The target is a thioredoxin from Halobacteria: MTVRLLDFHADWCGPCKTQDPILEELQEELGDAFELQKIDVDEQQDVANQYQVRSLPTLIVESDDGVVDRFVGVTQKEDLEDAISQAAAAA

The starting design is an 83-residue minibinder: NRNHHRLSSEEFEKLKREALEAVLKSIRWAKRQDDFEFLPEYFSWWLEQFEDPEQLEEFFYEALEKLPEDIREIFIEAYREVA

The predicted pose of the binder on its target:
């Protein structure tokens, strides 16, 4: 059972730089509960298209059963924690 | 302390190139998505990286000339919010 947090980002996305320290904090606190996958939309456009990512950052929590939650824009640690917990329970 | 964080000439030229490239790439992304709503936030973020008012103004006018005409008003409005 694997919970994944997908972080769709790009070097030109200023707000993504605001998101990064929040993800670092989340990893420090819950690092064993999920796997962080950073997806650079300039390098992996097909993945961004697959998830219909239109703006950045976009954060997706998913389990082996599929997408559990989706956040557009800078997202606070507490909302991500709740989504990760929900994904873990569902899986 | 009211001293502005003025960048050295080398730091300023590097940040100008980075910020201009980012602004242009975000415009290209917006056009591909046919969605321009996020641009004010992205533009403001990059403009805010220039803490010294004179360096901010120099970047703004240099970048403005290089933007597509249909996007310039969005960039002007973001500058007004930051300046």
């Amino acid at each position: 059972m694997t919970v994944r947090l997908l972080d769709f980002h790009a070097d030109w996305c200023g707000p993504c730089k605001t998101q990064d320290p929040i993800l670092e904090e989340l990893q420090e606190e819950l690092g064993d509960a999920f796997e962080l996958q950073k997806i650079d939309v300039d390098e992996q456009q097909d993945v961004a298209n697959q998830y219909q990512v239109r703006s950045l950052p976009t954060l997706i929590v998913e389990s082996d059963d599929g997408v559990v939650d989706r956040f557009v824009g800078v997202t606070q640690k507490e909302d991500l924690e709740d989504a990760i917990s929900q994904a873990a329970a569902a899986a | 302390n009211r001293n502005h964080h003025r960048l050295s000439s080398e730091e300023f030229e590097k940040l100008k190139r980075e910020a201009l490239e980012a602004v242009l790439k975000s415009i290209r992304w917006a056009k591909r998505q046919d969605d321009f709503e996020f641009l004010p936030e992205y533009f403001s973020w990059w403009l805010e990286q220039f803490e010294d008012p004179e360096q901010l103004e120099e970047f703004f006018y240099e970048a403005l000339e290089k933007l597509p005409e249909d996007i310039r008003e969005i960039f002007i409005e973001a500058y007004r919010e930051v300046a």

The site on the target comprises the stretch from Trp12 to Thr18 and the loops bearing Val41 and Arg54 to Leu56. On the binder's first helix, Ala22, Lys25, Ser26 and Trp29 lie against target Trp12. The following loop supplies Asp35, and the second helix Glu41, Tyr42, Trp45 and Trp46. All structures and binding effects here are computed, not measured. Each round mutates the parent sequence, the best binder so far.

In the first round, Ile71 to Leu is predicted to be binding-neutral. Neither isomer makes steady target contact from the binder's fourth helix, and the parent sequence stays.

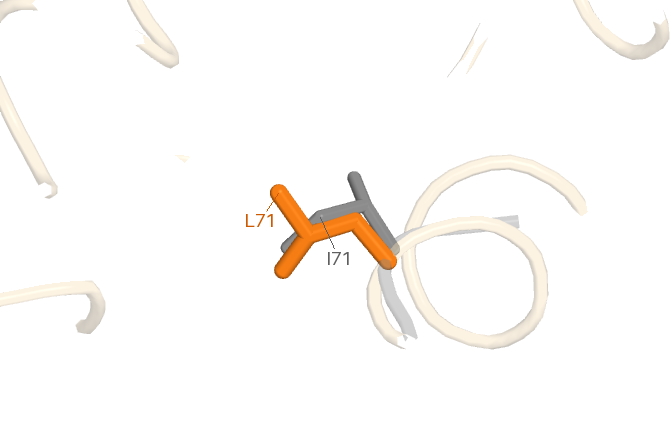
Ile71 to Leu, with the old side chain gray and the new one orange; target residues, otherwise blue, are too distant to appear. Each close-up shows one of several predicted models, with close polar atoms joined by dashes; the text goes by what most predictions agree on, which may be fewer bonds.

For Ala22 to Ser, Asp34 to Gln, Trp45 to Tyr and Trp46 to His together, the model expects binding to fall. Ser22 still meets target Trp12, and position 34 remains out of contact. However, Tyr45 loses the hydrogen bonds to target Gly14 and Thr18, His46 loses the one to the Trp12 backbone, and Asp35's salt bridge to target Arg54 disappears. The smaller rings plausibly cannot reach the tryptophans' partners. The set is dropped.

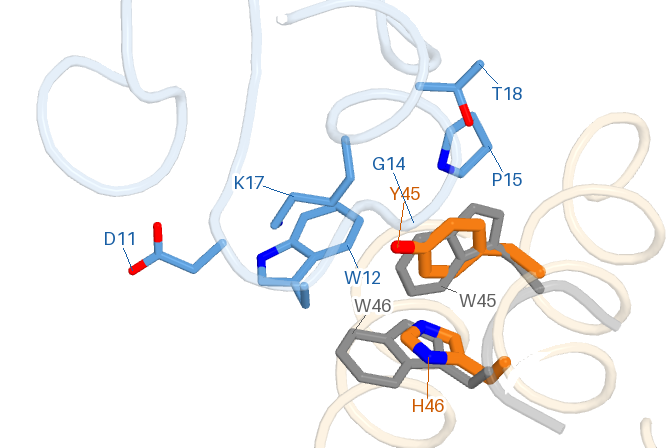
Trp45 to Tyr and Trp46 to His, with target Trp12, Gly14, Lys17 and Thr18.

Ala22 to Val, Gln33 to Asn and Tyr42 to Arg yield a much looser predicted binder, with no reliable placement on the target. In the parent sequence, which stays, Tyr42 covers target Trp12, Cys13 and Pro15 and hydrogen-bonds to the Leu56 backbone. Arginine may suit this nonpolar patch poorly, although the other mutations could also contribute.

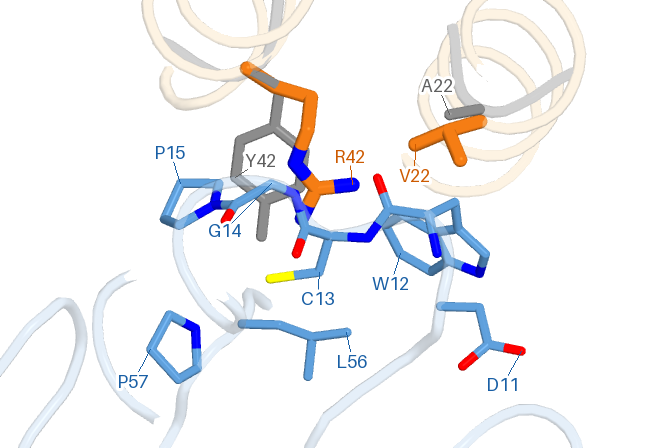
Tyr42 to Arg and Ala22 to Val, laid onto the earlier pose, with target Trp12, Pro15 and Leu56.

For Trp29 to Leu, Gln33 to Ser, Asp35 to Leu and Tyr42 to Phe, the computed call is far worse, and the set is discarded. No dependable complex emerges. The new side chains lack the indole NH, carboxylate and hydroxyl suited to bonding with target Arg54 and Leu56, but their separate costs are unresolved.

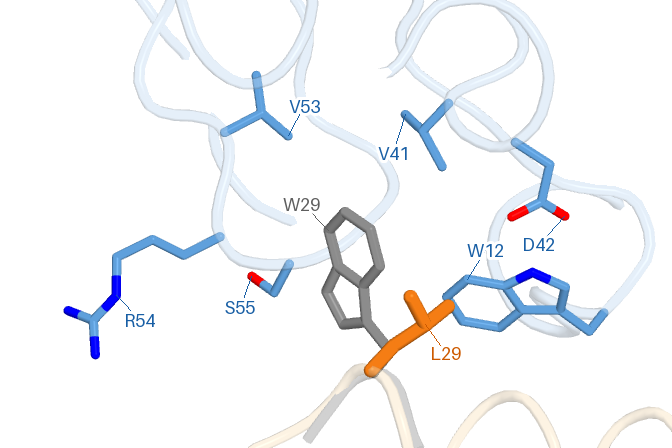
Trp29 to Leu, laid onto the earlier pose, with target Trp12, Val41 and Arg54.

The Gln33 to Pro variant is expected to keep the affinity of the parent sequence, which is retained. Gln33, on the first helix, only grazes target Val53 and Arg54, so little is given up. Binder Phe38 gains contact with Arg54, while Tyr42 loses contact with target Cys13.

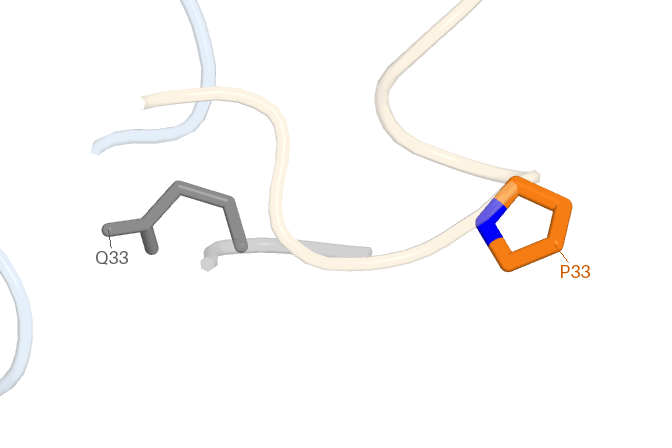
Gln33 to Pro, with the old binder laid onto the new pose.

Applied alone, Trp45 to Tyr disfavors predicted binding and is dropped. Tryptophan lies across target Gly14, Pro15 and Lys17, hydrogen-bonding to Thr18 and the Gly14 backbone. Tyrosine keeps only the packing on Gly14 and Lys17, suggesting that the indole's breadth and bonding geometry matter beyond aromaticity.

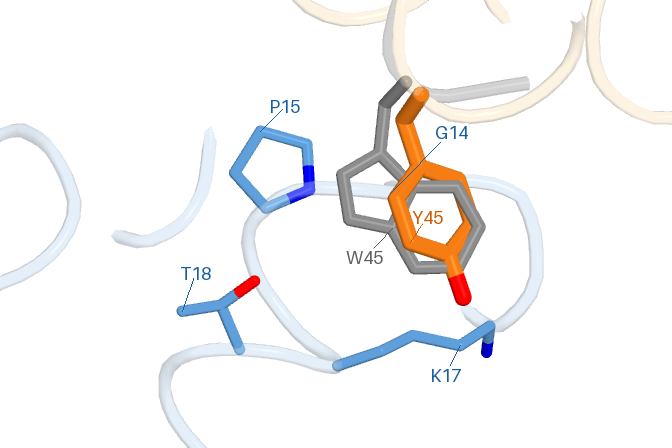
Trp45 to Tyr, with target Gly14, Pro15, Lys17 and Thr18.

For Asp34 to Gly, the model expects binding to hold. This loop aspartate has no steady partner, and glycine merely brushes target Arg54. The parent sequence is unchanged.

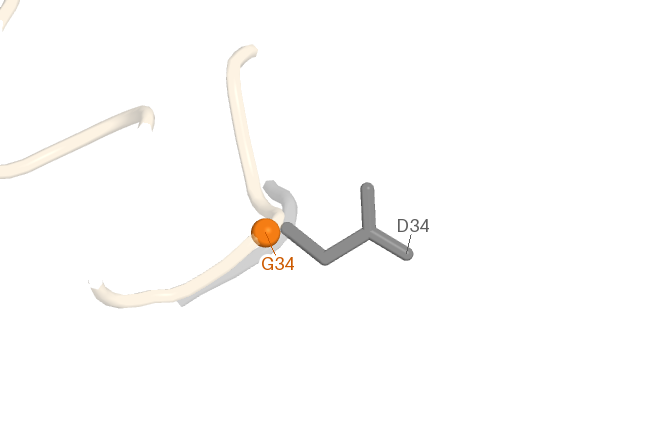
Asp34 to Gly, with no target residue in range.

Ala22 to Ile yields a far looser predicted binder and is rejected. Alanine's methyl group rests on target Trp12, whereas the variant has no convincing bound arrangement. A bulky, branched side chain probably crowds the indole, so added hydrophobicity brings no benefit.

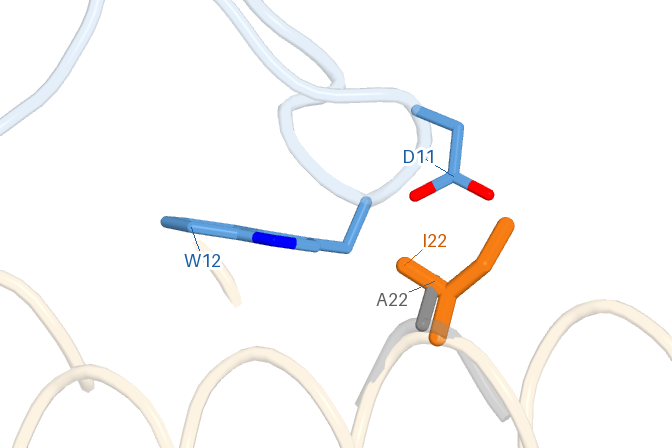
Ala22 to Ile, with target Asp11 and Trp12.

For Phe38 to Tyr, Tyr42 to Leu and Trp45 to Ser, the predicted call is much worse, and the parent sequence stays. The variant cannot be placed reliably. Removing the rings at 42 and 45 likely strips much of the cover from target Trp12 through Lys17.

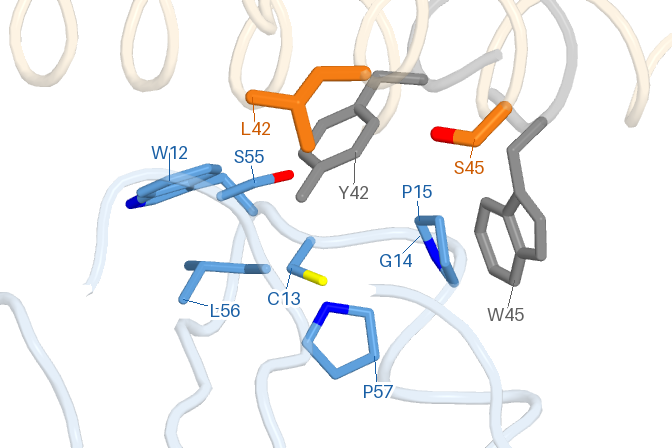
Tyr42 to Leu and Trp45 to Ser, with target Trp12, Gly14, Pro15 and Leu56.

The variant with Gln33 to Arg, Glu41 to Asp and Trp45 to Phe is expected to lose much affinity and is set aside. Its binding mode is uncertain. Phenylalanine cannot reproduce Trp45's hydrogen bonds, aspartate shortens the side chain touching target Pro15, and arginine adds positive charge near target Arg54. Any of these could contribute.

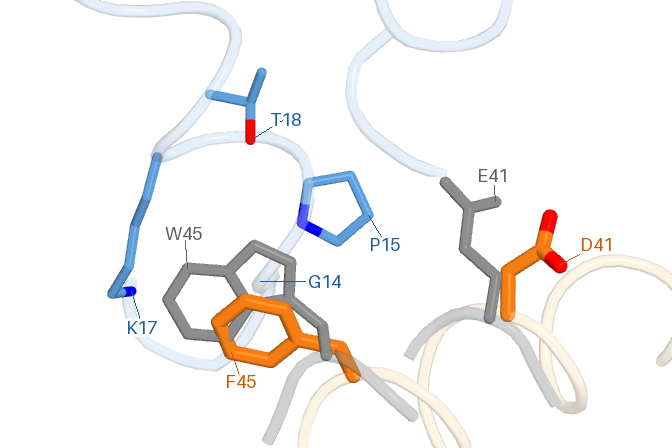
Trp45 to Phe and Glu41 to Asp, with target Gly14, Pro15, Lys17 and Thr18.

Applied to the parent sequence, Phe38 to Met favors predicted binding and is carried forward. On the second helix, phenylalanine skims target Ser55, and methionine lightly touches Ser55 and Leu56. Binder Trp29 now reaches target Leu56 and Gln33 gains a backbone hydrogen bond with target Arg54, although Asp35's salt bridge is lost. The flexible side chain may let its neighbors settle closer.

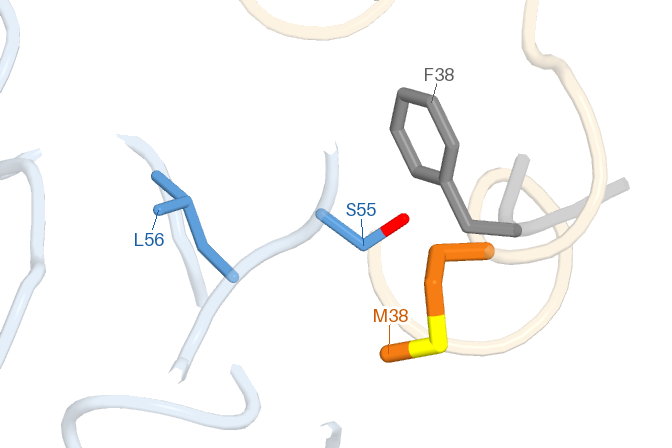
Phe38 to Met, with target Ser55 and Leu56.

For Gln33 to His, Glu41 to Asp and Tyr42 to Arg, the model expects binding to fall sharply, so the set is dropped. Arg42 keeps the hydrogen bond to the target Leu56 backbone but no longer packs against Cys13 or Leu56. His33 loses the backbone bond with target Arg54, and position 41 stays marginal. Hydrogen bonding at 42 thus appears insufficient to preserve the interface.

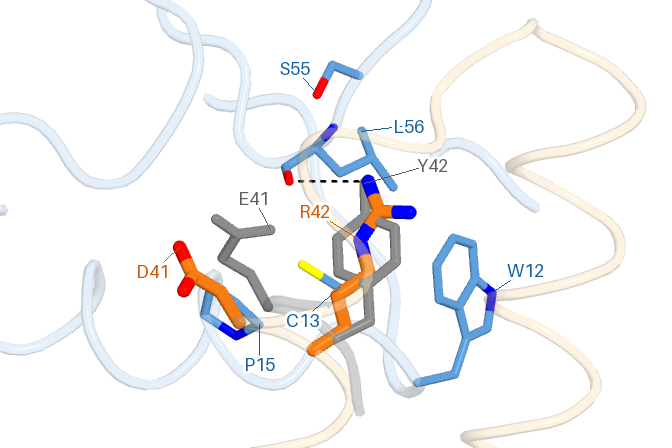
Tyr42 to Arg and Glu41 to Asp, with target Trp12, Cys13, Pro15 and Leu56.

Lys14 to Glu, Glu37 to Ile and Tyr61 to Glu yield a tighter predicted binder, which becomes the parent sequence. None of these binder positions, in the first helix, a loop and the third helix, steadily touches the target. Tyr42 gains a backbone-to-backbone hydrogen bond with target Gly14, but the contacts do not reveal which mutation helps.

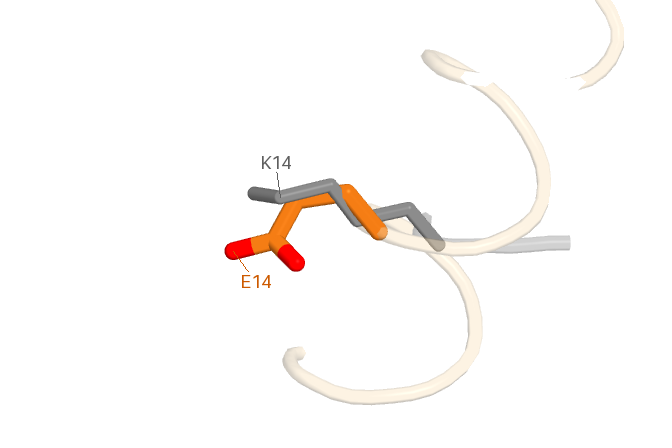
Binder Lys14 to Glu, with no target residue in range.

For Tyr42 to Ile, the computed call is far worse, and tyrosine stays. Isoleucine still contacts target Trp12, Cys13 and Pro15, but loses Leu56 and the hydrogen bonds to the Gly14 and Leu56 backbones. Binder Trp29 also loses its bond to target Arg54, and new packing by Met38 and Glu41 does not compensate. Tyrosine's long ring and terminal hydroxyl seem to tie the target's loops together against the binder.

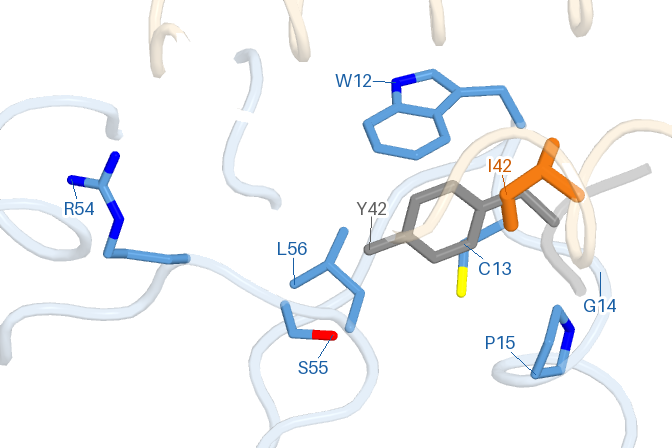
Tyr42 to Ile, with target Trp12, Cys13, Pro15, Arg54 and Leu56.

The variant with Lys25 to Tyr, Trp29 to Met, Asp35 to Tyr and Trp46 to Val is predicted to lose much affinity and is discarded. No credible pose results. It removes tryptophans that hydrogen-bond to the target's Arg54 and Trp12 backbones, plus Asp35's salt bridge, which has re-formed in the parent sequence. Individual effects cannot be separated.

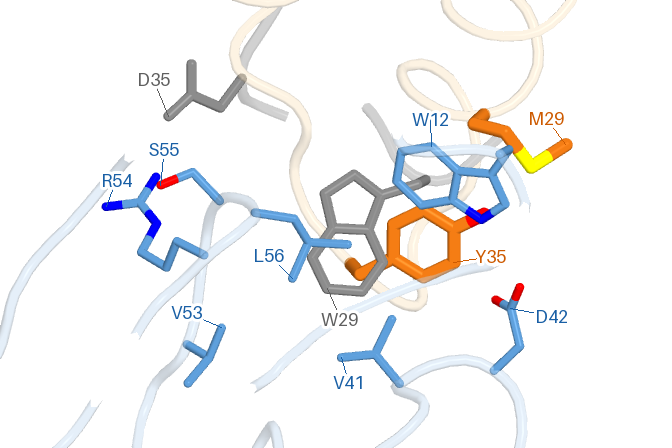
Trp29 to Met and Asp35 to Tyr, with target Trp12, Val41, Arg54 and Leu56.

Applied together, Arg28 to Glu, Ala30 to Ser, Leu47 to Met and Glu73 to Arg favor modelled binding and are carried forward. These helical binder positions all lack steady target contact. Elsewhere, Asp35 packs against target Arg54 and hydrogen-bonds to Ser55, Met38 reaches target Pro15, and Tyr42 loses its bond with target Gly14. The benefit is presumably indirect and cannot be assigned to one mutation.

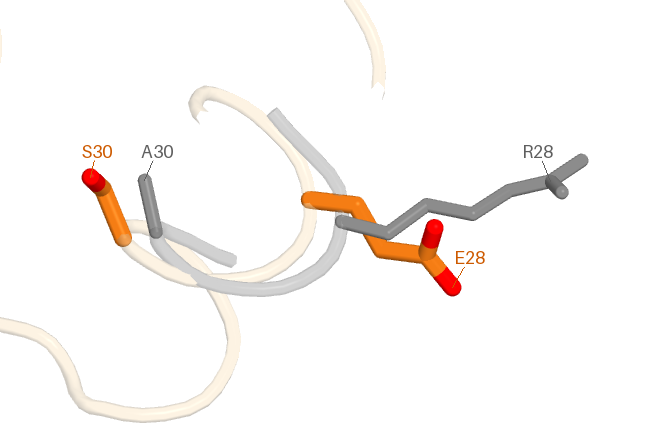
Arg28 to Glu and Ala30 to Ser, with no target residue in range.

For Lys31 to Leu, the model expects binding to hold. Neither side chain engages the target from this first-helix position, and the parent sequence is retained.

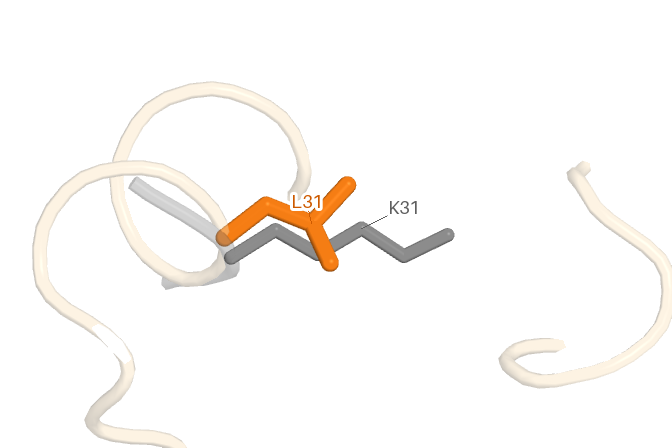
Lys31 to Leu, with no target residue in range.

Ala22 to Asn, Asp35 to Phe and Glu41 to Tyr yield a much looser predicted binder and are rejected. Asn22 still touches target Trp12 and Tyr41 reaches target Gly73, but Phe35 abandons target Arg54 and Ser55, and Tyr42 slips off target Cys13. Losing a polar partner for that loop and crowding position 22 are both plausible causes.

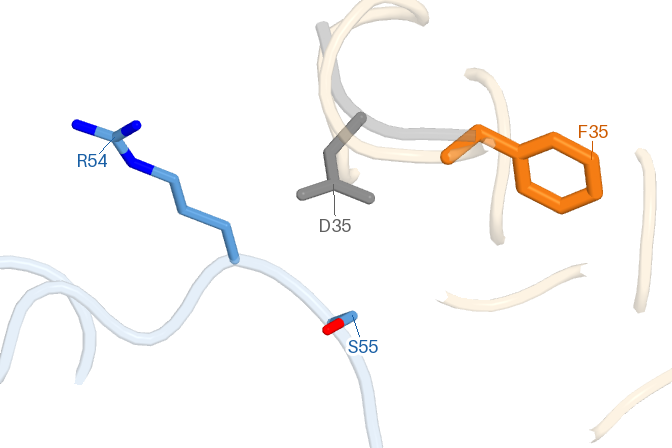
Asp35 to Phe, with target Arg54 and Ser55.

The best design combines the mutations of rounds 11, 13 and 16, and is predicted to bind far better than the start: NRNHHRLSSEEFEELKREALEAVLKSIEWSKRQDDFIMLPEYFSWWMEQFEDPEQLEEFFEEALEKLPEDIRRIFIEAYREVA

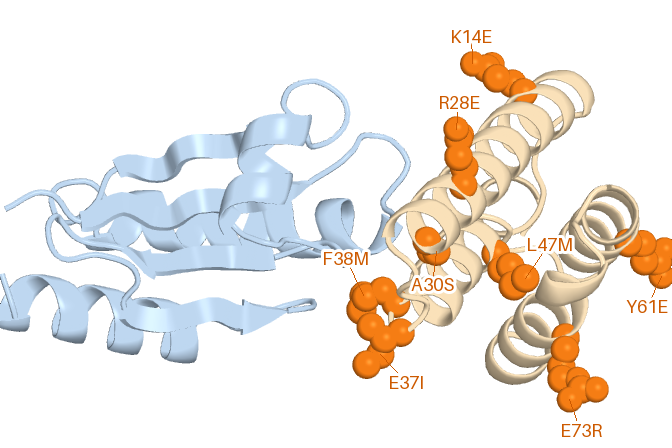
The final complex, with the target pale blue, the binder pale orange and side chains that differ from the start as orange spheres.

Against this target, the predictions favor aromatic side chains that both pack and hydrogen-bond. Tyr42 spans target Trp12, Cys13, Pro15 and Leu56, while Trp45 covers target Gly14, Pro15 and Lys17 and bonds to Thr18. Replacing tyrosine with isoleucine at 42, or tryptophan with tyrosine at 45, is each enough to weaken predicted binding. Trp29 and Trp46 similarly engage the target's Arg54 and Trp12 backbones, and Asp35 offers a polar partner to Arg54 and Ser55, though these three are changed only in combinations. The predictions also favor small alanine at 22, beside target Trp12, and flexible methionine over phenylalanine at 38. Binder positions 31, 33, 34 and 71 tolerate the single mutations tried, and changes outside the interface can help. The main things to avoid are bulk at 22 and loss of the hydrogen-bonding rings.